Editing a minibinder against a staphylococcal LysR family protein

The target is the substrate-binding protein of a LysR family transcriptional regulator from Staphylococcus, possibly a single domain of it. Its site combines an exposed strand edge, a hydrophobic patch and several positively charged side chains.

Target sequence: MCYEYWFDEPFELVFSKNHPLAQSETINLNDLQQQHFYLLEPPGDTFDFKKNQIDPKQMDLSYVKDRESIMNFIATSDNVAICPQSYMKKVNSDIYPHIQLPNASRTIGIYAKKQYHIDNFFNILQISK

The starting design is a minibinder of 82 residues: SESRVPIYVTITPPGASPGSPEAKTSEFPFDSEKETIEGPISEDAANILLNALEKTMKSKDKKIRKRGKRLAKNVREFARPN

Co-folded model of the target and the binder:
Amino acid sequence: MCYEYWFDEPFELVFSKNHPLAQSETINLNDLQQQHFYLLEPPGDTFDFKKNQIDPKQMDLSYVKDRESIMNFIATSDNVAICPQSYMKKVNSDIYPHIQLPNASRTIGIYAKKQYHIDNFFNILQISK
Amino acid sequence: SESRVPIYVTITPPGASPGSPEAKTSEFPFDSEKETIEGPISEDAANILLNALEKTMKSKDKKIRKRGKRLAKNVREFARPN
């Protein structure tokens, strides 16, 4: 098997249109520490709290099995979620405003039996690495 | 047949290695001659591919734009919930 790193995908903080954060373009540390988070169960959308200077033991977290349930829970509350940027491109931002999180990403890569399989795949997609 | 091979999209959380238990891997068959996804693809992998294809669909080259649009439609057709 051949592996090729592709890119790091940012995470977004996601909340309802009525959430106080909906009036902000950015988010600070104190805002994050005050929130109740709905997160995917591992292996899910892992947020590196320590890299963002947050003690995870002090956070209010709920783990949920699927993103549809997470989105339903936050739509009618002042709770927040963390979702990958590629997922957020398909949701309605009028219902689910979101802010990109600093220093929060996941790594996307490709495996295939031979390197030329990876090269052919990227060439057909016209993707720069 | 020989052009049809499994492609694996790997999603690795921070601090983990691509081959570790913490990484998610989504396999789909891809045909490089037909330029198509040949079977089910996870919603996560589909979202990643569709996001990447946005640039392909804006190419200056008409053939590349058409290829991108066709492949995006193909990806949406085979996407399945996690």

The binder's first strand pairs with the target strand running from Thr107 to Tyr111, while its first helix lies across the target's Trp6, Phe7 and Ser86. None of these binders has been made or tested, and all structures and binding effects are computed. Each variant is built from the running best, initially the starting design, and compared with it.

The first variant combines Lys24Glu and Phe28Leu, with no expected effect on affinity. Both edits are in the binder's second strand. Glu24 rests against the target's Pro43, which the lysine only grazed, and Leu28 takes over the contact with the target's Phe121. An aromatic ring seems dispensable here when another hydrophobic group replaces it.

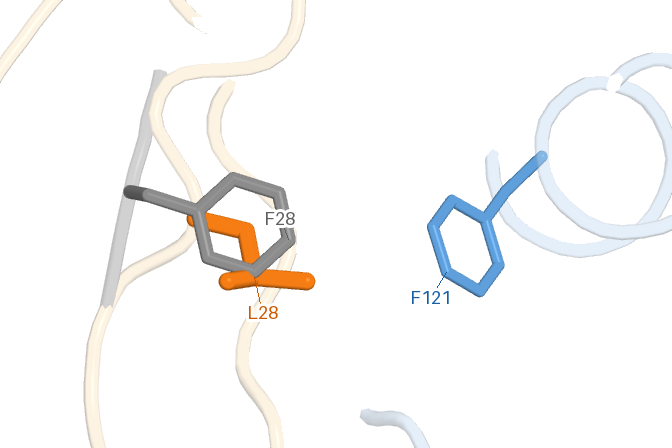
Phe28Leu beside the target's Phe121, with the old side chain in gray, the new one in orange and target residues in blue. The close-ups each come from a single predicted structure, whose polar contacts are dashed; the description keeps to bonds found in a majority of the models.

With Leu53Ile and Ile64Arg, the binder is predicted to hold the target about as tightly as before. Ile53, in the first helix, makes fuller contact with the target's Leu125, and Arg64, in the second, keeps its predecessor's contact with the target's Gln126. Elsewhere, binder Asp44 loses its salt bridge to the target's Arg106, so gains and losses may cancel.

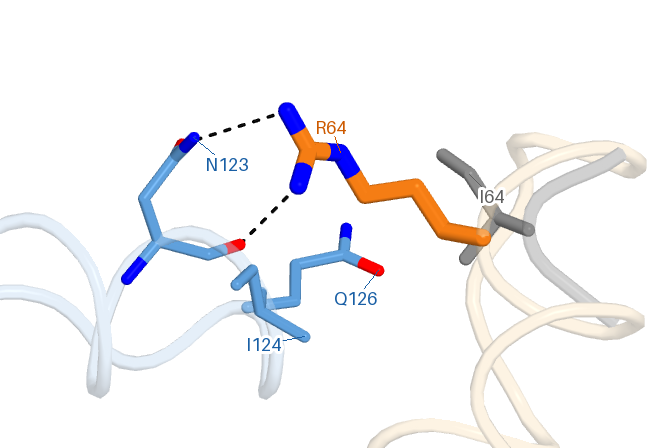
Ile64Arg with the target's Asn123, Ile124 and Gln126.

For the Thr12Glu variant, binding probably deteriorates. This first-strand residue keeps its backbone hydrogen bond with the target's Thr107 and now also leans against it. Threonine branches at its beta carbon, which favors strand geometry, so an unbranched, charged replacement may suit the pairing less well.

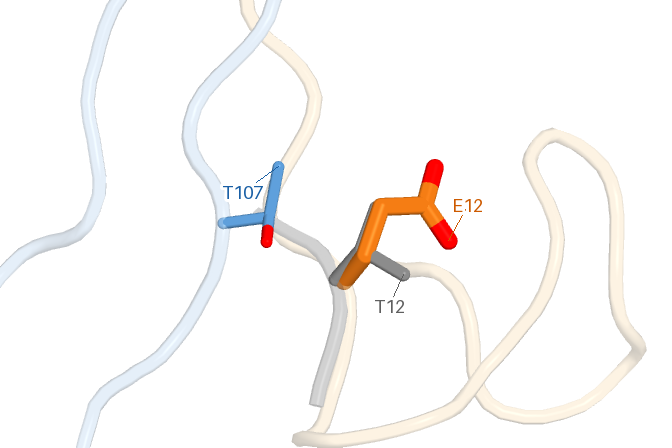
Thr12Glu next to the target's Thr107.

Ile11Glu with Ser32Asn brings a large predicted decline from the running best. In the first strand, Ile11 lies against the target's Arg106 and Ile108; glutamate keeps both neighbors and forms a salt bridge with the arginine. Asn32, in a loop, adds a hydrogen bond to the target's Asn120. Putting a charge against hydrophobic Ile108 may cost more than these bonds repay, though the edits are not separated.

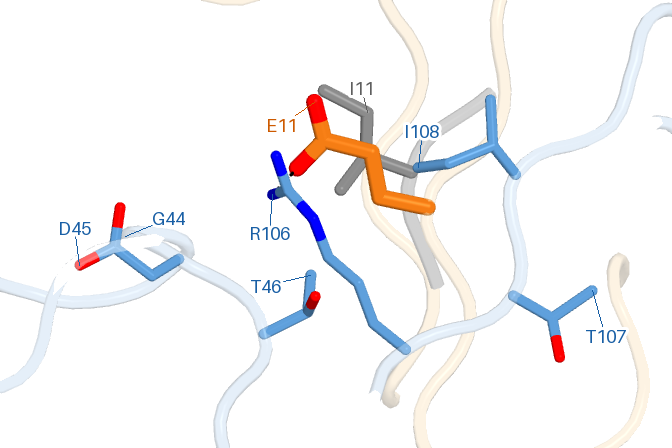
Ile11Glu among the target's Thr46, Arg106, Thr107 and Ile108.

The expected effect of Glu43Met and Leu53Ala on affinity is detrimental. Both sit in the first helix. Uncharged methionine gives up the salt bridge from Glu43 to the target's Lys90, and alanine is too short to keep even a light touch on the target's Leu125. The binder's Asn51 and Glu54 also lose their polar bonds to the target's Lys89. Either edit could be responsible.

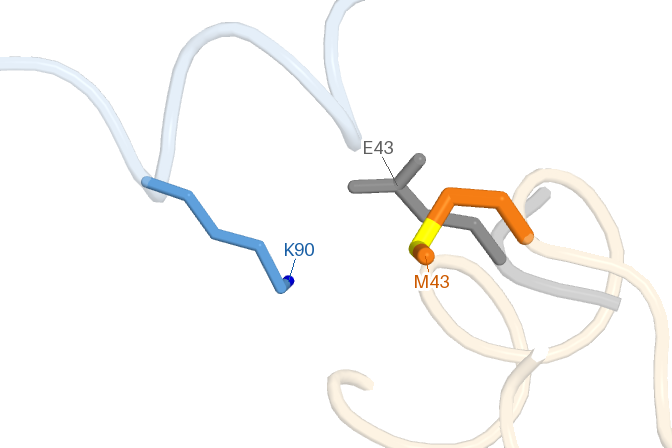
Glu43Met near the target's Lys90.

A binder carrying Pro18Phe and Leu71Trp is predicted to bind much more loosely. Phe18, in a loop, extends proline's contact with the target's Tyr3 to Tyr111 as well, and Trp71, in the second helix, presses on the target's Leu125, which leucine only brushed. The added contacts do not explain the result. The loop may need proline's rigidity, or the tryptophan may crowd the binder's own fold.

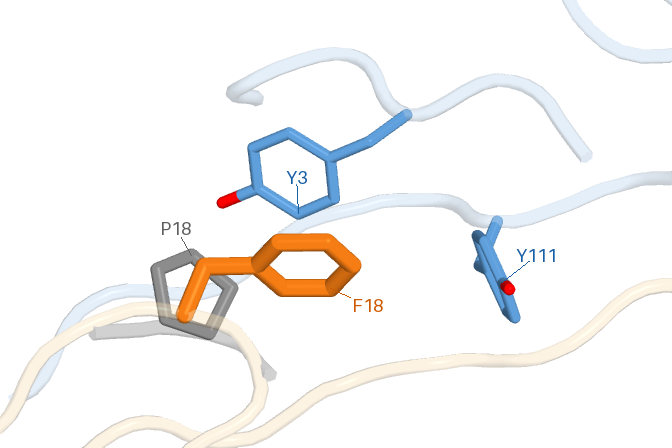
Pro18Phe with the target's Tyr3 and Tyr111.

With Ile48Met alone, binding probably deteriorates sharply. From the first helix, Ile48 meets the target's Trp6, Phe7 and Ile108. Methionine reaches the same residues, but the neighboring binder Leu49 loses its contact with Trp6. Both side chains are hydrophobic, so shape is the likely issue: compact, branched isoleucine may fit this patch better than a long, flexible chain.

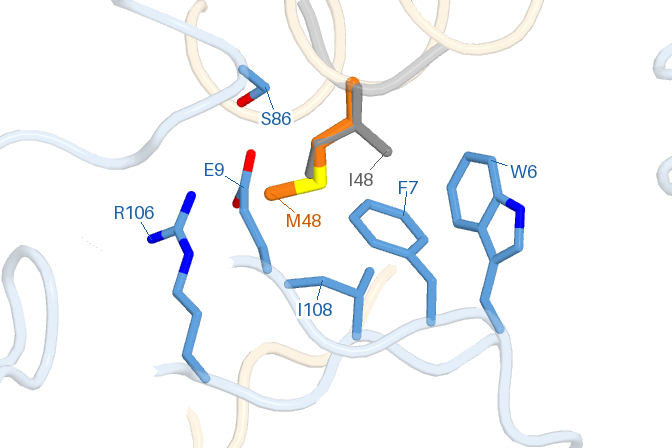
Ile48Met among the target's Trp6, Phe7 and Ile108.

Pairing Ile48Met with Glu54Ser gives a steep decline in modelled affinity. Met48 now touches the target's Phe7 and Ile108 but not Trp6, and Ser54, further along the helix, cannot keep glutamate's salt bridge to the target's Lys89. Since methionine alone is so costly, this says little about the serine.

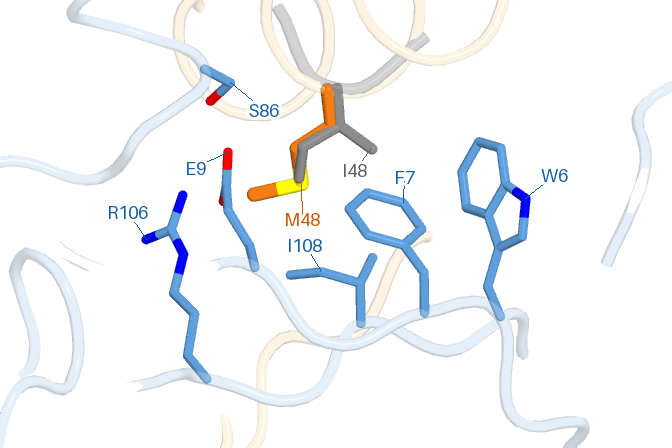
Ile48Met in the variant with Glu54Ser, beside the target's Trp6, Phe7 and Ile108.

No effect on affinity is expected from Pro14Thr with Thr56Tyr. In the loop, Thr14 trades proline's contact with the target's Asp48 for hydrogen bonds to the target's Ser105. In the first helix, Tyr56 gives up a hydrogen bond to the backbone of the target's Leu125 and lies against Leu125 and Ile127. Binder Ile48 meanwhile slips off the target's Trp6 and Phe7, perhaps offsetting any gain.

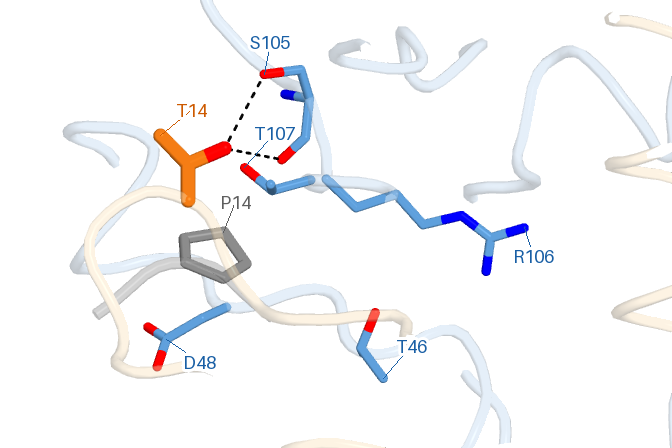
Pro14Thr with the target's Asp48 and Ser105.

With Asn47Asp, the binder is predicted to bind the target more tightly. This first-helix residue keeps its contact with the target's Ser86 and adds a salt bridge to the target's Lys90. Aspartate is almost the same shape as asparagine, so it likely supplies a complementary charge without disturbing the fit. This variant becomes the running best, and Asp47 is carried forward.

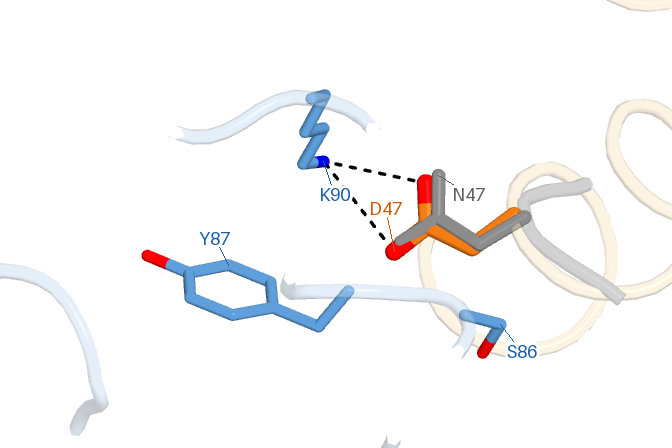
Asn47Asp beside the target's Ser86, Tyr87 and Lys90.

For the Leu71Gly variant, binding probably weakens greatly. In the running best, Leu71 rests on the target's Leu125; glycine has no side chain to do so, and binder Phe30 also comes away from the target's Phe121. Glycine favors helices poorly, so the edit may loosen the second helix as well as removing a hydrophobic contact.

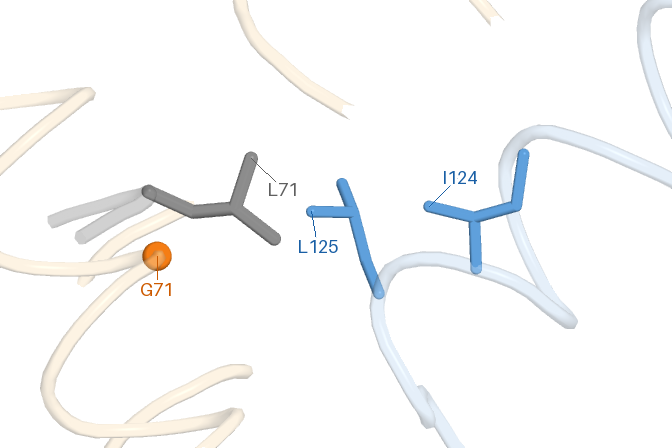
Leu71Gly near the target's Ile124 and Leu125.

Thr10His with Phe30Tyr shows no predicted departure from the running best. His10 preserves the backbone hydrogen bond to the target's Gly109 and the contact with its Tyr111. In the second strand, Tyr30 stays on the target's Phe121 but leaves Ile124. Strand pairing uses backbone atoms, which may be why position 10 accepts a different side chain.

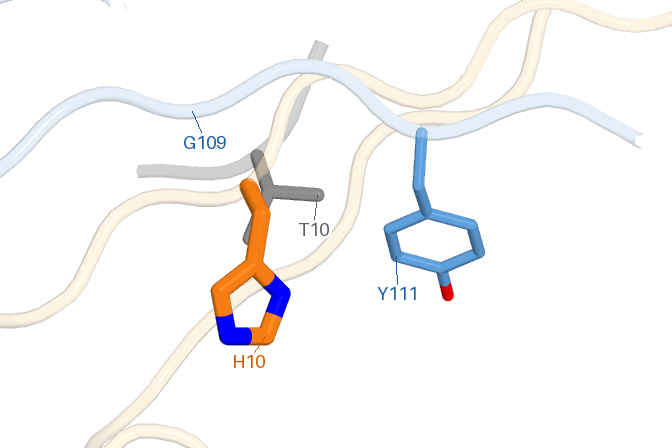
Thr10His with the target's Gly109 and Tyr111.

The expected effect of Lys34Gly on affinity is negligible. This loop lysine has no lasting contact with the target, and glycine only skims the target's Ile124. Nearby contacts reshuffle, with binder Phe30 and Glu35 leaving Ile124 and binder Ser32 reaching the target's His117. The lysine appears to contribute little.

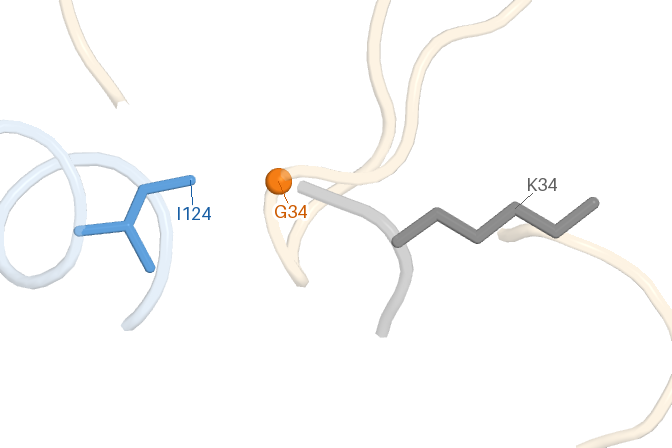
Lys34Gly near the target's Ile124, with the old binder laid onto the new pose.

Carrying Glu22Thr and Lys55Asn, the binder is predicted to bind more loosely. Loop residue 22 only grazes the target's Pro43 before and after, and residue 55, in the first helix, makes no stable contact in either form. Binder Thr56 loses its contact with the target's Gln126, but so little changes that the contacts leave the decline unexplained.

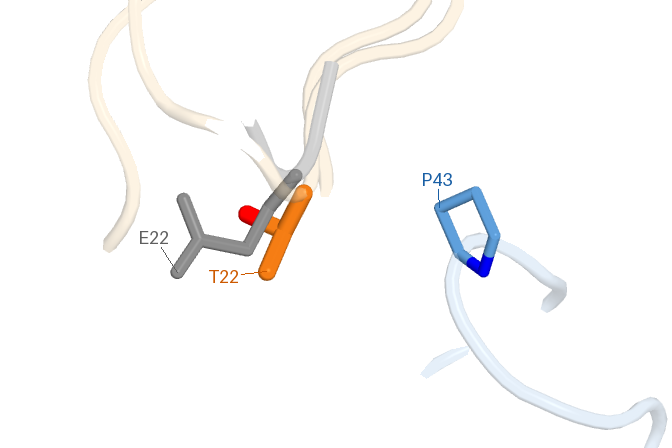
Glu22Thr near the target's Pro43.

For the variant with Pro18Ala and Leu71Lys, binding probably worsens. Ala18 still touches the target's Tyr3, and Lys71 its Leu125, but binder Leu53 leaves Leu125 and binder Phe30 leaves the target's Phe121. Lysine brings a charge to a hydrophobic spot. Tryptophan, glycine and lysine at position 71 all accompany predicted losses, suggesting a need for a medium-sized nonpolar residue, though only glycine is tried alone.

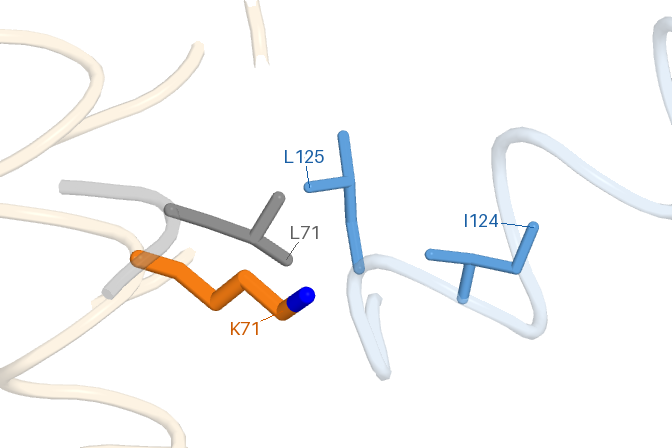
Leu71Lys with the target's Ile124 and Leu125.

Pro14Asn with Thr56Ala leaves modelled affinity level with the running best. Asn14 drops proline's contacts with the target's Phe11 and Asp48 and only brushes its Lys51, Ser105 and Arg106. Ala56 stays against the target's Gln126 but cannot hydrogen bond to the Leu125 backbone. As with the earlier edits at these positions, neither the proline nor the threonine's hydroxyl seems essential.

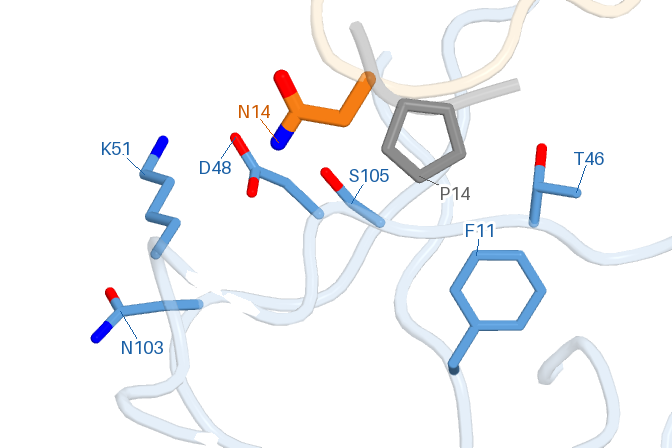
Pro14Asn among the target's Phe11, Asp48, Lys51 and Ser105.

Thr12Val has no expected effect on affinity. Valine keeps the backbone hydrogen bond with the target's Thr107 and also rests against that residue. Glutamate makes those same contacts yet is predicted to weaken binding, so the difference plausibly lies in valine being small, uncharged and beta-branched, like threonine.

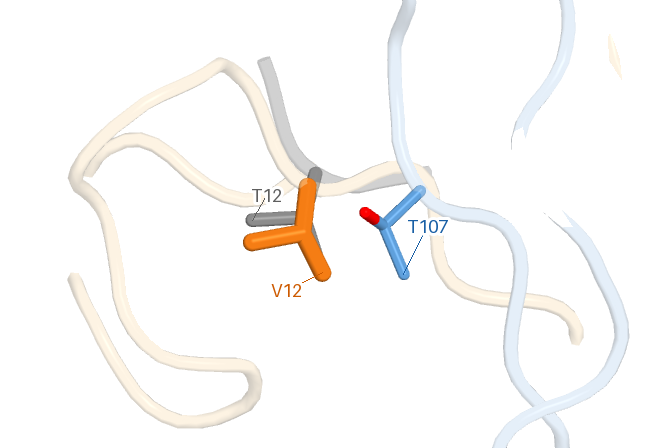
Thr12Val beside the target's Thr107.

With Lys24Arg, the binder is predicted to hold the target less tightly. Lys24 lies against the target's Pro43, close to the target's positively charged Arg67. Arginine adds a hydrogen bond to the Pro43 backbone and a salt bridge to the target's Asp45, but brings its charge near the target's Arg106. Repulsion there may outweigh the new bonds, which would fit the earlier tolerance of glutamate at this position.

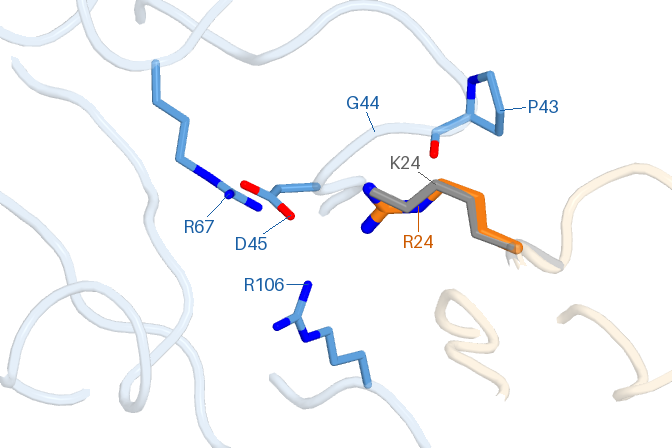
Lys24Arg among the target's Pro43, Asp45, Arg67 and Arg106.

For the variant with Asn51Val and Thr56Leu, binding probably improves. Both edits make the first helix more hydrophobic. Val51 gives up asparagine's hydrogen bond to the target's Lys89 and settles against its Ser86. Leu56 exchanges the hydrogen bond to the target's Leu125 backbone for nonpolar contact with that residue, while still touching Gln126. Binder Glu54 loses its salt bridge, and binder Leu53 and Leu71 leave Leu125. Burying nonpolar surface may repay these losses, although neither edit is isolated. Both are carried forward.

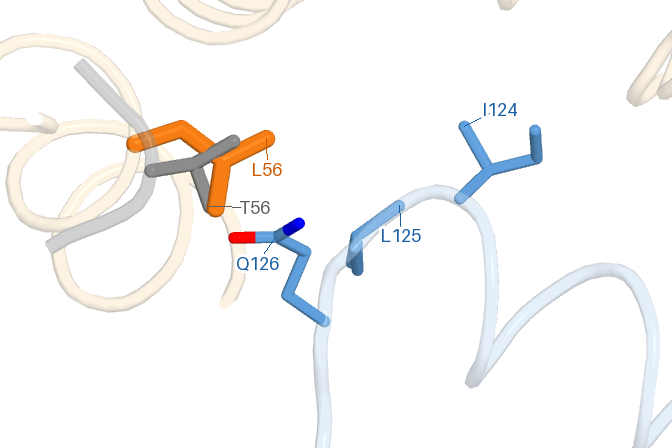
Thr56Leu with the target's Ile124, Leu125 and Gln126.

This variant is the best overall, differing from the start by Asn47Asp, Asn51Val and Thr56Leu. It is predicted to bind better than the starting design, and its interface is modelled with confidence.

Final sequence: SESRVPIYVTITPPGASPGSPEAKTSEFPFDSEKETIEGPISEDAADILLVALEKLMKSKDKKIRKRGKRLAKNVREFARPN

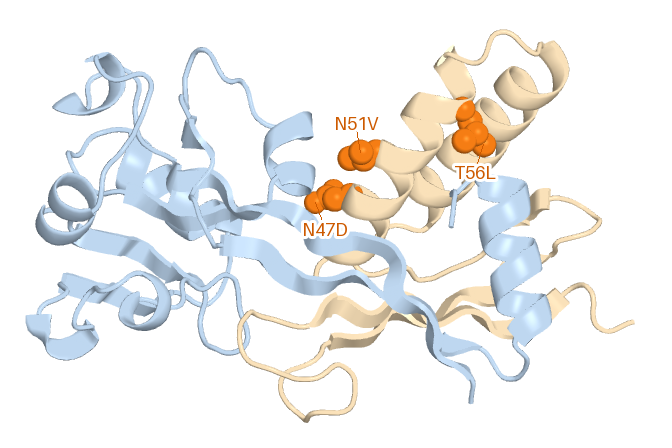
The whole final complex, with the target in pale blue, the binder in pale orange and side chains that differ from the start as orange spheres.

For this target, the predictions favor a binder that pairs a strand with the target's Thr107 to Tyr111 and covers the hydrophobic surface beside it. Binder Tyr8, Thr10 and Thr12 supply the backbone bonds, with a small beta-branched residue suiting position 12 and isoleucine best retained at 11. Ile48 is the clearest shape requirement, fitting against the target's Trp6, Phe7 and Ile108. Binder Ile7, Phe28, Phe30 and Leu49 cover the target's Phe121, with leucine tolerated at 28 and tyrosine at 30.

Along the first helix, the predictions favor acidic residues facing the target's positive charges: Asp44 toward Arg67 and Arg106, and Asp47 toward Lys90. They also favor valine at 51 together with leucine at 56, against the target's Ser86 and Leu125. Leucine is worth keeping at binder position 71, perhaps as much for the fold as for contact. They argue against methionine at 48, glycine at 71, glutamate at 12 and arginine at 24, and less directly against glutamate at 11 or replacing Pro18. An added salt bridge or hydrogen bond appears to help only when the side chain that makes it also suits its surroundings.